# Mutating an antibody Fv against a Paracoccus TfoX domain

The target is a TfoX N-terminal domain-containing protein from Paracoccus.

Target sequence: MVRDPGLEQAIRDDLGDVPALSEKPMFGGLCFLSHGNMICAARQGGAMYRVGKPRYHDALALPGAAPMIHGGREKPGYVWLPDPQLSDDATRARLTGWALECVAALPPKE

Starting heavy chain (HC) and light chain (LC), each numbered sequentially: VH: QVQLVQSGAEVKKPGSSVKVSCKASGGNSNISTVHWVRQAPGQGLEWIGRILPLMDSTNYNQKFKGRATITADKSTSTAYMELSSLRSEDTAVYYCARRDGLSHGIIEYWGQGTLVTVSS VL: QIQLTQSPSSLSASVGDRVTITCSASSSVDRTYWYQQKPGKAPKAWIYYTSNLQSGVPSRFSGSGSGTDYTLTISSLQPEDFATYYCQQNLQSPLTFGGGTKVEIK

In silico complex, binder last:
């Protein structure tokens, strides 16, 4: 696990008023959840945001944004943003807002 | 640039209710939280509660439990704070204030304040 | 809830003086925020994350601290610094403010 405490704190500040916020270590970083639904995850080098399929292509158009690849395959609705671009407050706020739209439409998980 | 414009001053009798509005213009963050803070004459700042309209999430200072109700109308970009069972000690200037993701966690944008006077 | 106690509650100082305002928390907090308020006006965001100045805040202001003890310092007081200063925590609900420190210019 390669954590990035500074990035984690920046994201925690972005999510300060999100209901039922929880954090879980995951492979390579720290995952942030609302009512058990993943919002985003941070690790050394950047963060992944679950923006969902409707916002996916809008999120990919952001400077430095890239598809998440798992097992050689793209994960639609999941966008990676590297560290240099995460320092832009407006970009983080936009990704966070899209991820919260996605999560707000989901039923709570157990 | 976010601007917050509140409804005008009110004079109320004990036992009644007041509803203060806060209309936002400008801004570009979907994670905006609207806070309500009051200040009695010559006193400090007291947090009443907040709403995150995107997720319809409210949180209240326990001191105001059962008396304060915070709502928002996203279509008009307006938040409301209603305080019931008013007492003379509720006389204060009531502020709405907004926290955006761009604000680094600080409550950056404040309305002009609404004086609520409770007197017999 | 976390109580913030500011000291002093008021002070009077001359232009050019170094002014230090303290904020003491009833239990450990991870950071503080500071607001400046002038009479008849809404508070203004002043210092975030304990030590970072909001845009437009003069460099004579600084913040520091950790745990339960935090400070706001004005290195050389100016006439426009007449105001009340509030510290604030947001680690735990309810959000709480310090009682304020009124700074008066002699």
């Amino acid at each position: 696990m390669v954590r990035d405490p500074g990035l984690e704190q920046a994201i925690r500040d972005d999510l300060g008023d999100v209901p039922a916020l929880s954090e879980k270590p995951m492979f390579g970083g720290l995952c942030f959840l609302s009512h058990g639904n993943m919002i985003c995850a941070a690790r050394q080098g950047g963060a992944m945001y679950r923006v969902g399929k409707p916002r996916y292509h809008d999120a990919l158009a952001l400077p430095g944004a890239a598809p998440m690849i798992h097992g050689g395959r793209e994960k639609p609705g999941y966008v990676w943003l590297p560290d240099p671009q995460l320092s832009d407050d407006a970009t983080r706020a936009r990704l966070t807002g899209w991820a919260l739209e996605c999560v707000a439409a989901l039923p709570p998980k157990e | 640039q976010v601007q917050l414009v509140q409804s005008g001053a009110e004079v109320k009798k004990p036992g009644s209710s007041v509803k203060v509005s806060c209309k936002a213009s400008g801004g570009n963050s979907n994670i905006s939280t609207v806070h309500w803070v009051r200040q009695a004459p010559g006193q400090g700042l007291e947090w009443i509660g907040r709403i995150l309209p995107l997720m319809d999430s409210t949180n209240y200072n326990q001191k105001f439990k059962g008396r304060a109700t915070i709502t928002a109308d996203k279509s008009t970009s307006t938040a409301y704070m209603e305080l019931s069972s008013l007492r003379s000690e509720d006389t204060a200037v009531y502020y709405c204030a907004r926290r955006d993701g761009l604000s680094h966690g600080i409550i950056e944008y404040w309305g002009q304040g609404t004086l609520v006077t409770v007197s017999s | 809830q976390i109580q913030l106690t500011q000291s002093p509650s008021s002070l009077s100082a001359s232009v050019g003086d170094r002014v230090t305002i303290t904020c003491s928390a009833s239990s450990s907090v991870d950071r503080t925020y500071w607001y400046q308020q002038k009479p008849g006006k809404a508070p203004k965001a002043w210092i975030y994350y304990t030590s970072n100045l909001q845009s437009g805040v003069p460099s004579r202001f600084s913040g520091s601290g950790s745990g339960t003890d935090y400070t706001l310092t004005i290195s050389s007081l100016q006439p426009e610094d007449f105001a009340t200063y509030y510290c604030q925590q947001n680690l735990q609900s309810p959000l709480t403010f310090g009682g304020g420190t009124k700074v008066e210019i002699k």

All structures and changes in binding described here are computed predictions, with no measurement behind them.

## 1. LC R31Q

LC R31Q, in CDR-L1, gives a predicted loss. It removes a positive charge, but neither design can be placed reliably on the target, so contacts cannot explain the result. The starting design remains the baseline, the best design so far.

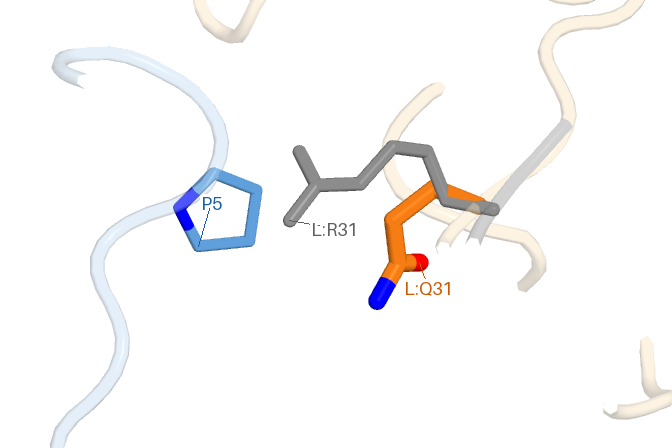
LC R31Q near target Pro5, with the old binder laid onto the new pose; close-ups show the old side chain gray, the new one orange and target residues blue. Each close-up shows one of several predicted models, with close polar atoms joined by dashes; the text goes by what most predictions agree on, which may be fewer bonds.

## 2. HC L102N

A predicted loss also follows HC L102N, in CDR-H3. A polar amide replaces a hydrophobic side chain, but the binding geometry stays uncertain and the cause is unclear. The mutation is dropped.

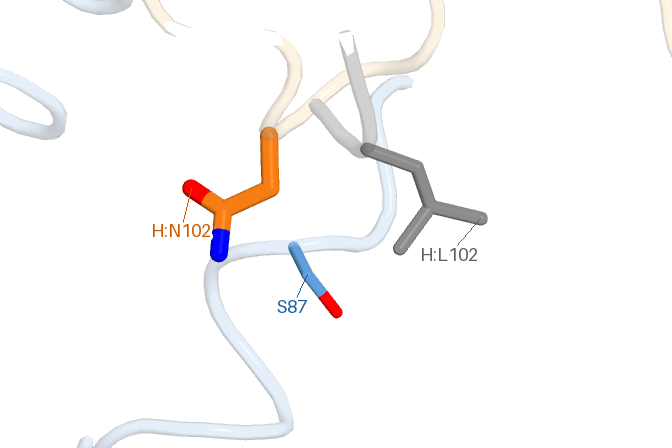
HC L102N near target Ser87, with the old binder laid onto the new pose.

## 3. HC S57Y

HC S57Y, in CDR-H2, leaves predicted binding about the same. With either the small serine or the aromatic tyrosine, the modelled complex is too uncertain to interpret. HC Ser57 stays.

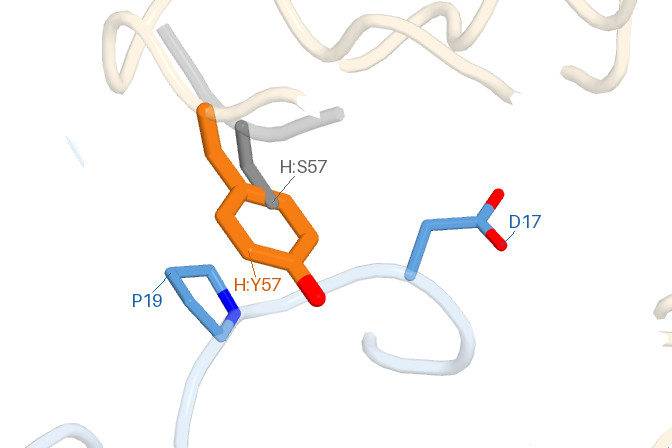
HC S57Y with target Asp17 and Pro19.

## 4. HC G101P

HC G101P, in CDR-H3, brings a predicted gain and becomes the baseline. The binder now has a well-defined placement, with HC Pro101 resting against target Asp14. Proline restricts a backbone that glycine leaves flexible, so it may hold the loop in a shape suited to binding.

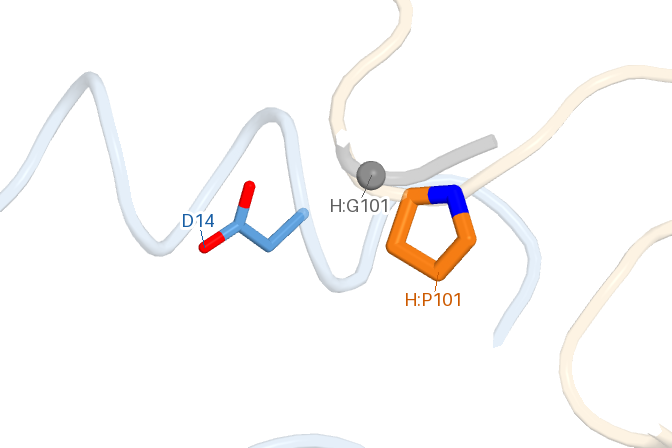
HC G101P beside target Asp14.

## 5. HC M55F

HC M55F, in CDR-H2, produces a large predicted gain and is carried forward. Methionine touches target Val18, Pro19 and Ala104; phenylalanine keeps these and reaches Leu100 and Val103. Its broad, rigid ring probably fills this hydrophobic patch between loop and helix more completely. Elsewhere, HC Asn28 gains a hydrogen bond to target Glu101, and HC Leu102 meets target Asp14 and Thr96.

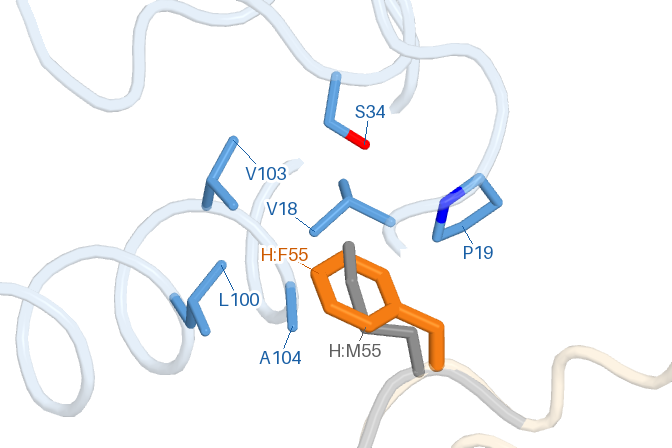
HC M55F among target Val18, Pro19, Leu100, Val103 and Ala104.

## 6. HC L102G

With HC L102G comes a predicted gain, and the baseline moves again. Leucine lies against target Asp14, Arg92, Ala93 and Thr96, whereas glycine hydrogen-bonds to Asp14 through its backbone. HC Pro101 now reaches target Ala93 and Thr96, and HC Arg99 bonds to the backbone of target Asp13.

Removing the side chain may let the loop settle closer. Asparagine's predicted loss on the starting design suggests that simply being rid of leucine is not enough.

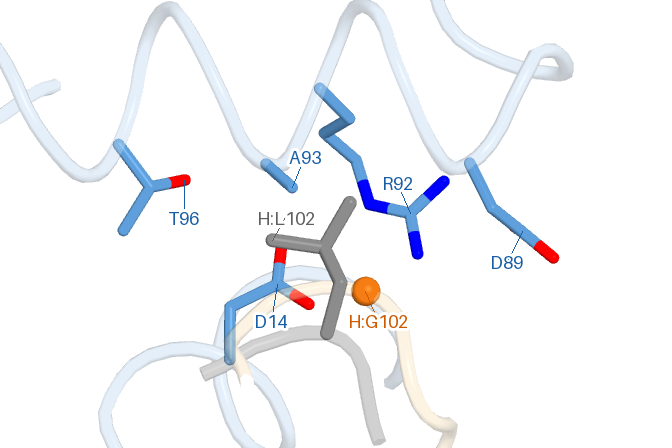
HC L102G with target Asp14, Arg92, Ala93 and Thr96.

## 7. HC R99K

Predicted binding holds roughly level with HC R99K, in CDR-H3. Lysine preserves the salt bridge to target Asp17 but gives up the hydrogen bond to the Asp13 backbone, while LC Tyr49 picks up contact with target Gln9. The charge seems to matter more than that bond. The baseline keeps arginine.

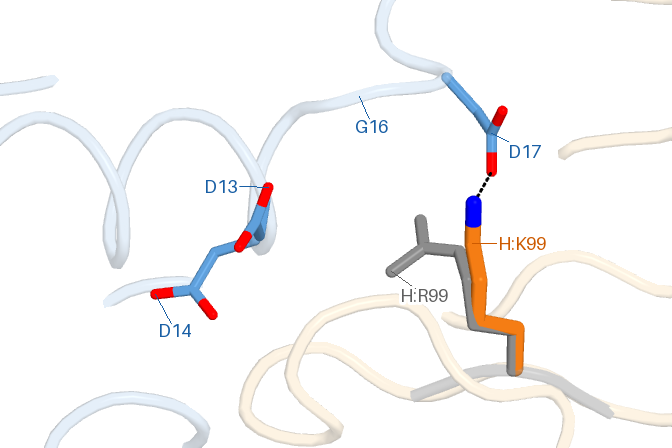
HC R99K with target Asp13, Asp14, Gly16 and Asp17.

## 8. HC H104R

HC H104R, in CDR-H3, makes little predicted difference and is set aside. Histidine touches target Asp89 and hydrogen-bonds to it. Arginine forms a salt bridge there instead, but brings its positive charge near target Arg92, so attraction and repulsion may cancel.

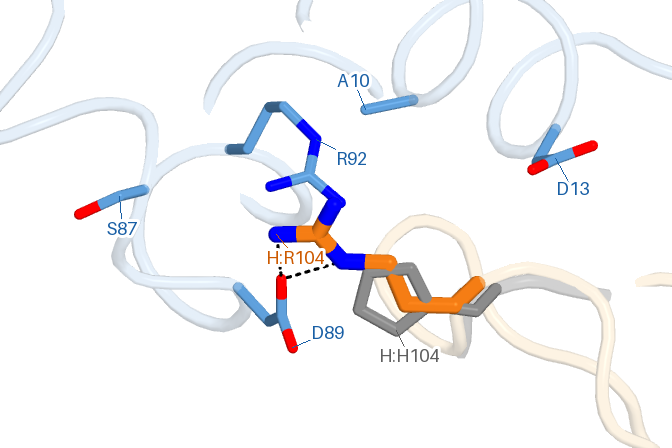
HC H104R near target Asp89 and Arg92.

## 9. LC N90T

Neither a clear gain nor a loss is predicted for LC N90T, in CDR-L3. Asparagine and threonine both lack consistent contact with the target, which fits the result. LC Tyr49 again meets target Gln9 without evident benefit, and the baseline stands.

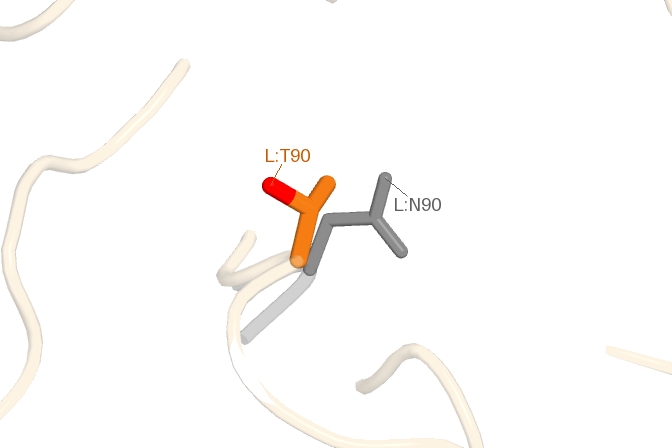
LC N90T, with no target residue close enough to draw.

## 10. HC R50H

HC R50H, in CDR-H2, is predicted to be about neutral and is not kept. Histidine still leans on target Asp17 but lacks arginine's salt bridge. HC Leu52 also loses touch with that aspartate, while LC Tyr49 meets target Gln9. This bridge may be dispensable because HC Arg99 still offers a countercharge.

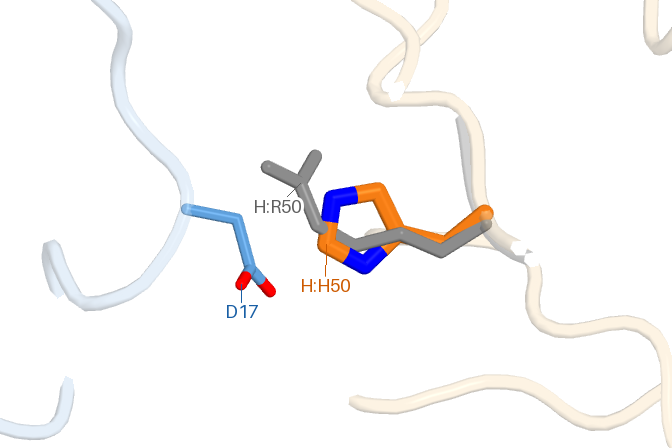
HC R50H beside target Asp17.

## 11. HC G105Y

The prediction hardly moves for HC G105Y, in CDR-H3. Glycine only grazes target Asp13. Tyrosine lies across target Asp13, Gly16 and Asp17, hydrogen-bonding to Asp17 and the Gly16 backbone, while HC Phe55 loses target Val103.

Added contacts need not add up to a gain: the cost of stripping water from polar groups may offset the new bonds. Glycine stays.

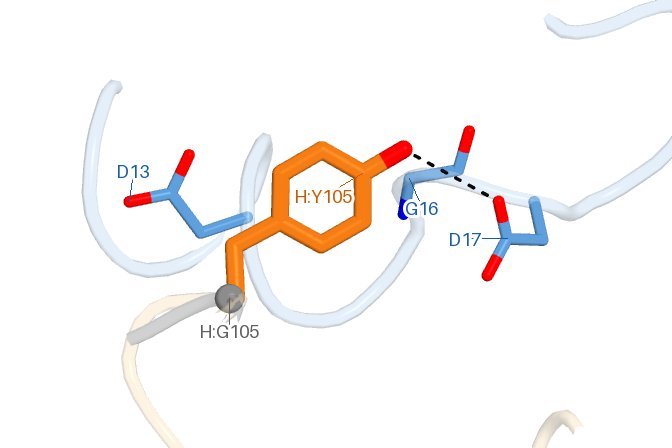
HC G105Y with target Asp13, Gly16 and Asp17.

## 12. HC G102K

HC G102K causes a large predicted loss and is discarded. The baseline has a backbone hydrogen bond from this position to target Asp14, but the variant has no reliable placement at all. A long, charged side chain probably cannot fit where the loop approaches so closely, and target Arg92 could repel it.

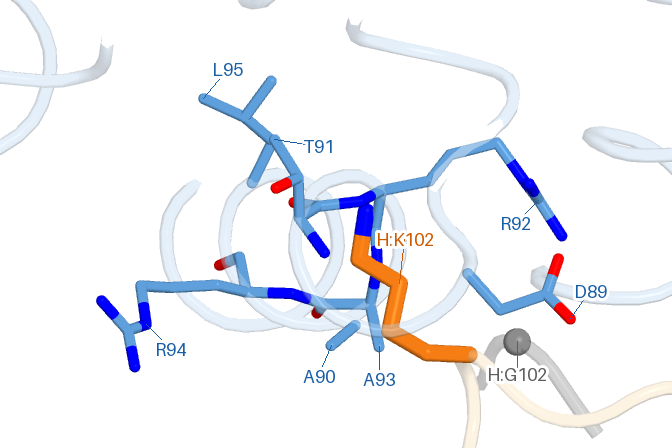
HC G102K laid onto the earlier design's pose, with target residues Asp89 through Leu95.

## 13. HC F55S

A large predicted loss follows HC F55S. Phenylalanine spans target Val18, Pro19, Leu100, Val103 and Ala104; with serine, the arrangement of the complex becomes uncertain. A small polar group presumably leaves this patch unfilled, removing an anchor. HC Phe55 is retained.

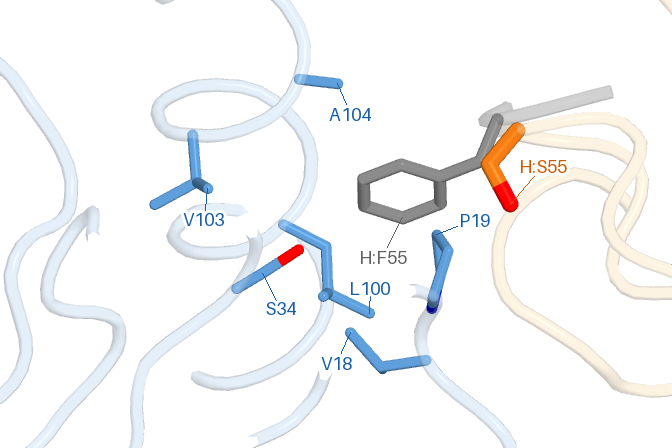
HC F55S among target Val18, Pro19, Leu100, Val103 and Ala104.

## 14. HC R99Y

For HC R99Y, the result is a predicted loss. Tyrosine keeps the hydrogen bond to the target Asp13 backbone but cannot form the salt bridge with Asp17, and HC Phe55 slips off target Val103. Lysine makes the opposite trade and is tolerated, which points to positive charge as the useful feature. Arginine remains.

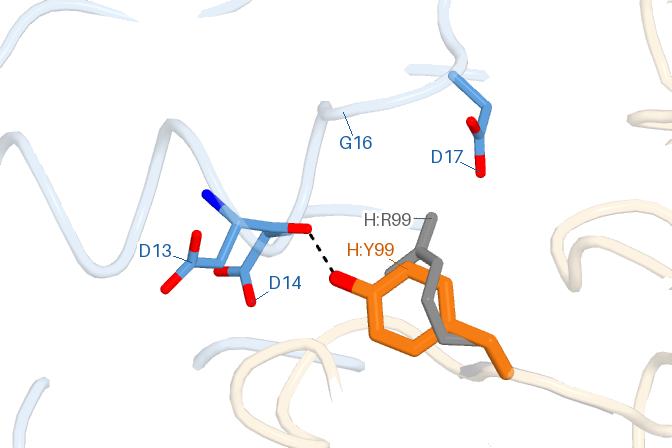
HC R99Y with target Asp13, Asp14, Gly16 and Asp17.

## 15. HC P101W

HC P101W yields a predicted loss, so proline stays. Tryptophan keeps contact with target Ala93 and Thr96 and exchanges Asp14 for Val18 and Leu100. HC Arg99 gains a hydrogen bond to the target Asp14 backbone, but HC Asn28, Leu52 and Phe55 lose their contacts with target Glu101, Asp17 and Val103, respectively. The bulky ring may displace neighboring loops while sacrificing proline's rigidity.

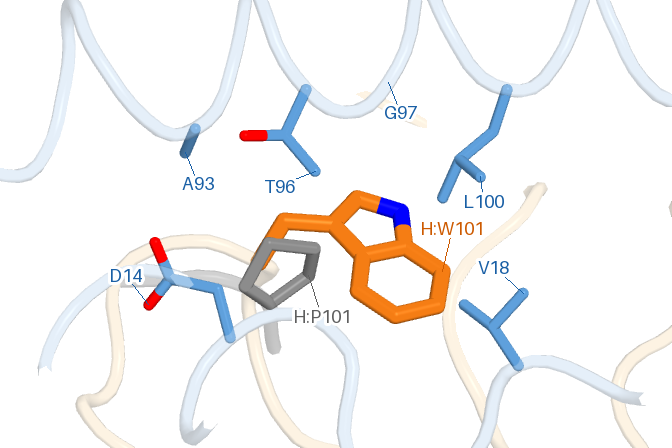
HC P101W with target Asp14, Val18, Ala93, Thr96 and Leu100.

## The final design and what the target wants

The best design carries HC G101P, M55F and L102G, together a large predicted gain over the start, and its interface is modelled with confidence.

Final sequences: VH: QVQLVQSGAEVKKPGSSVKVSCKASGGNSNISTVHWVRQAPGQGLEWIGRILPLFDSTNYNQKFKGRATITADKSTSTAYMELSSLRSEDTAVYYCARRDPGSHGIIEYWGQGTLVTVSS VL: QIQLTQSPSSLSASVGDRVTITCSASSSVDRTYWYQQKPGKAPKAWIYYTSNLQSGVPSRFSGSGSGTDYTLTISSLQPEDFATYYCQQNLQSPLTFGGGTKVEIK

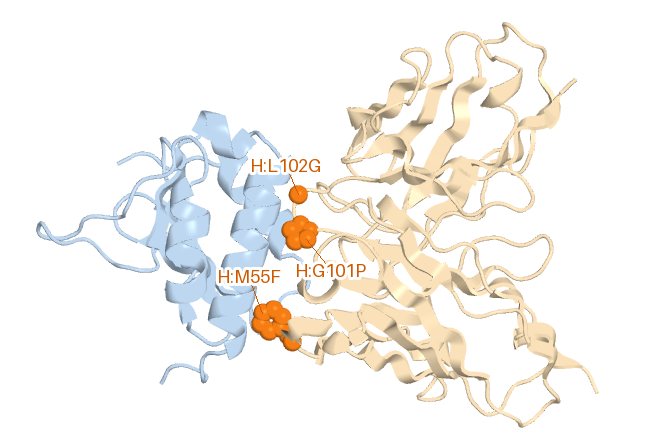
The whole final complex, with the target pale blue, the binder pale orange and side chains that differ from the start as orange spheres.

The predictions favor an interface carried mainly by the HC. A large hydrophobic side chain at HC 55, best as phenylalanine among those tried, covers target Val18, Pro19, Leu100, Val103 and Ala104. HC Ile31, Leu52 and Leu54 extend this packing, though no variant tests them.

In CDR-H3, they favor a compact, rigid proline at HC 101 and glycine at HC 102, close against target Asp14, with a positive charge at HC 99 to pair with target Asp17. LC Arg31 forms a salt bridge with target Asp13 and also looks worth keeping.

The predictions argue against a small polar residue at HC 55, a bulky ring at HC 101, a side chain at HC 102, especially lysine, and losing the charge at HC 99. An extra salt bridge at HC 104 or extra hydrogen bonds at HC 105 bring no clear predicted gain.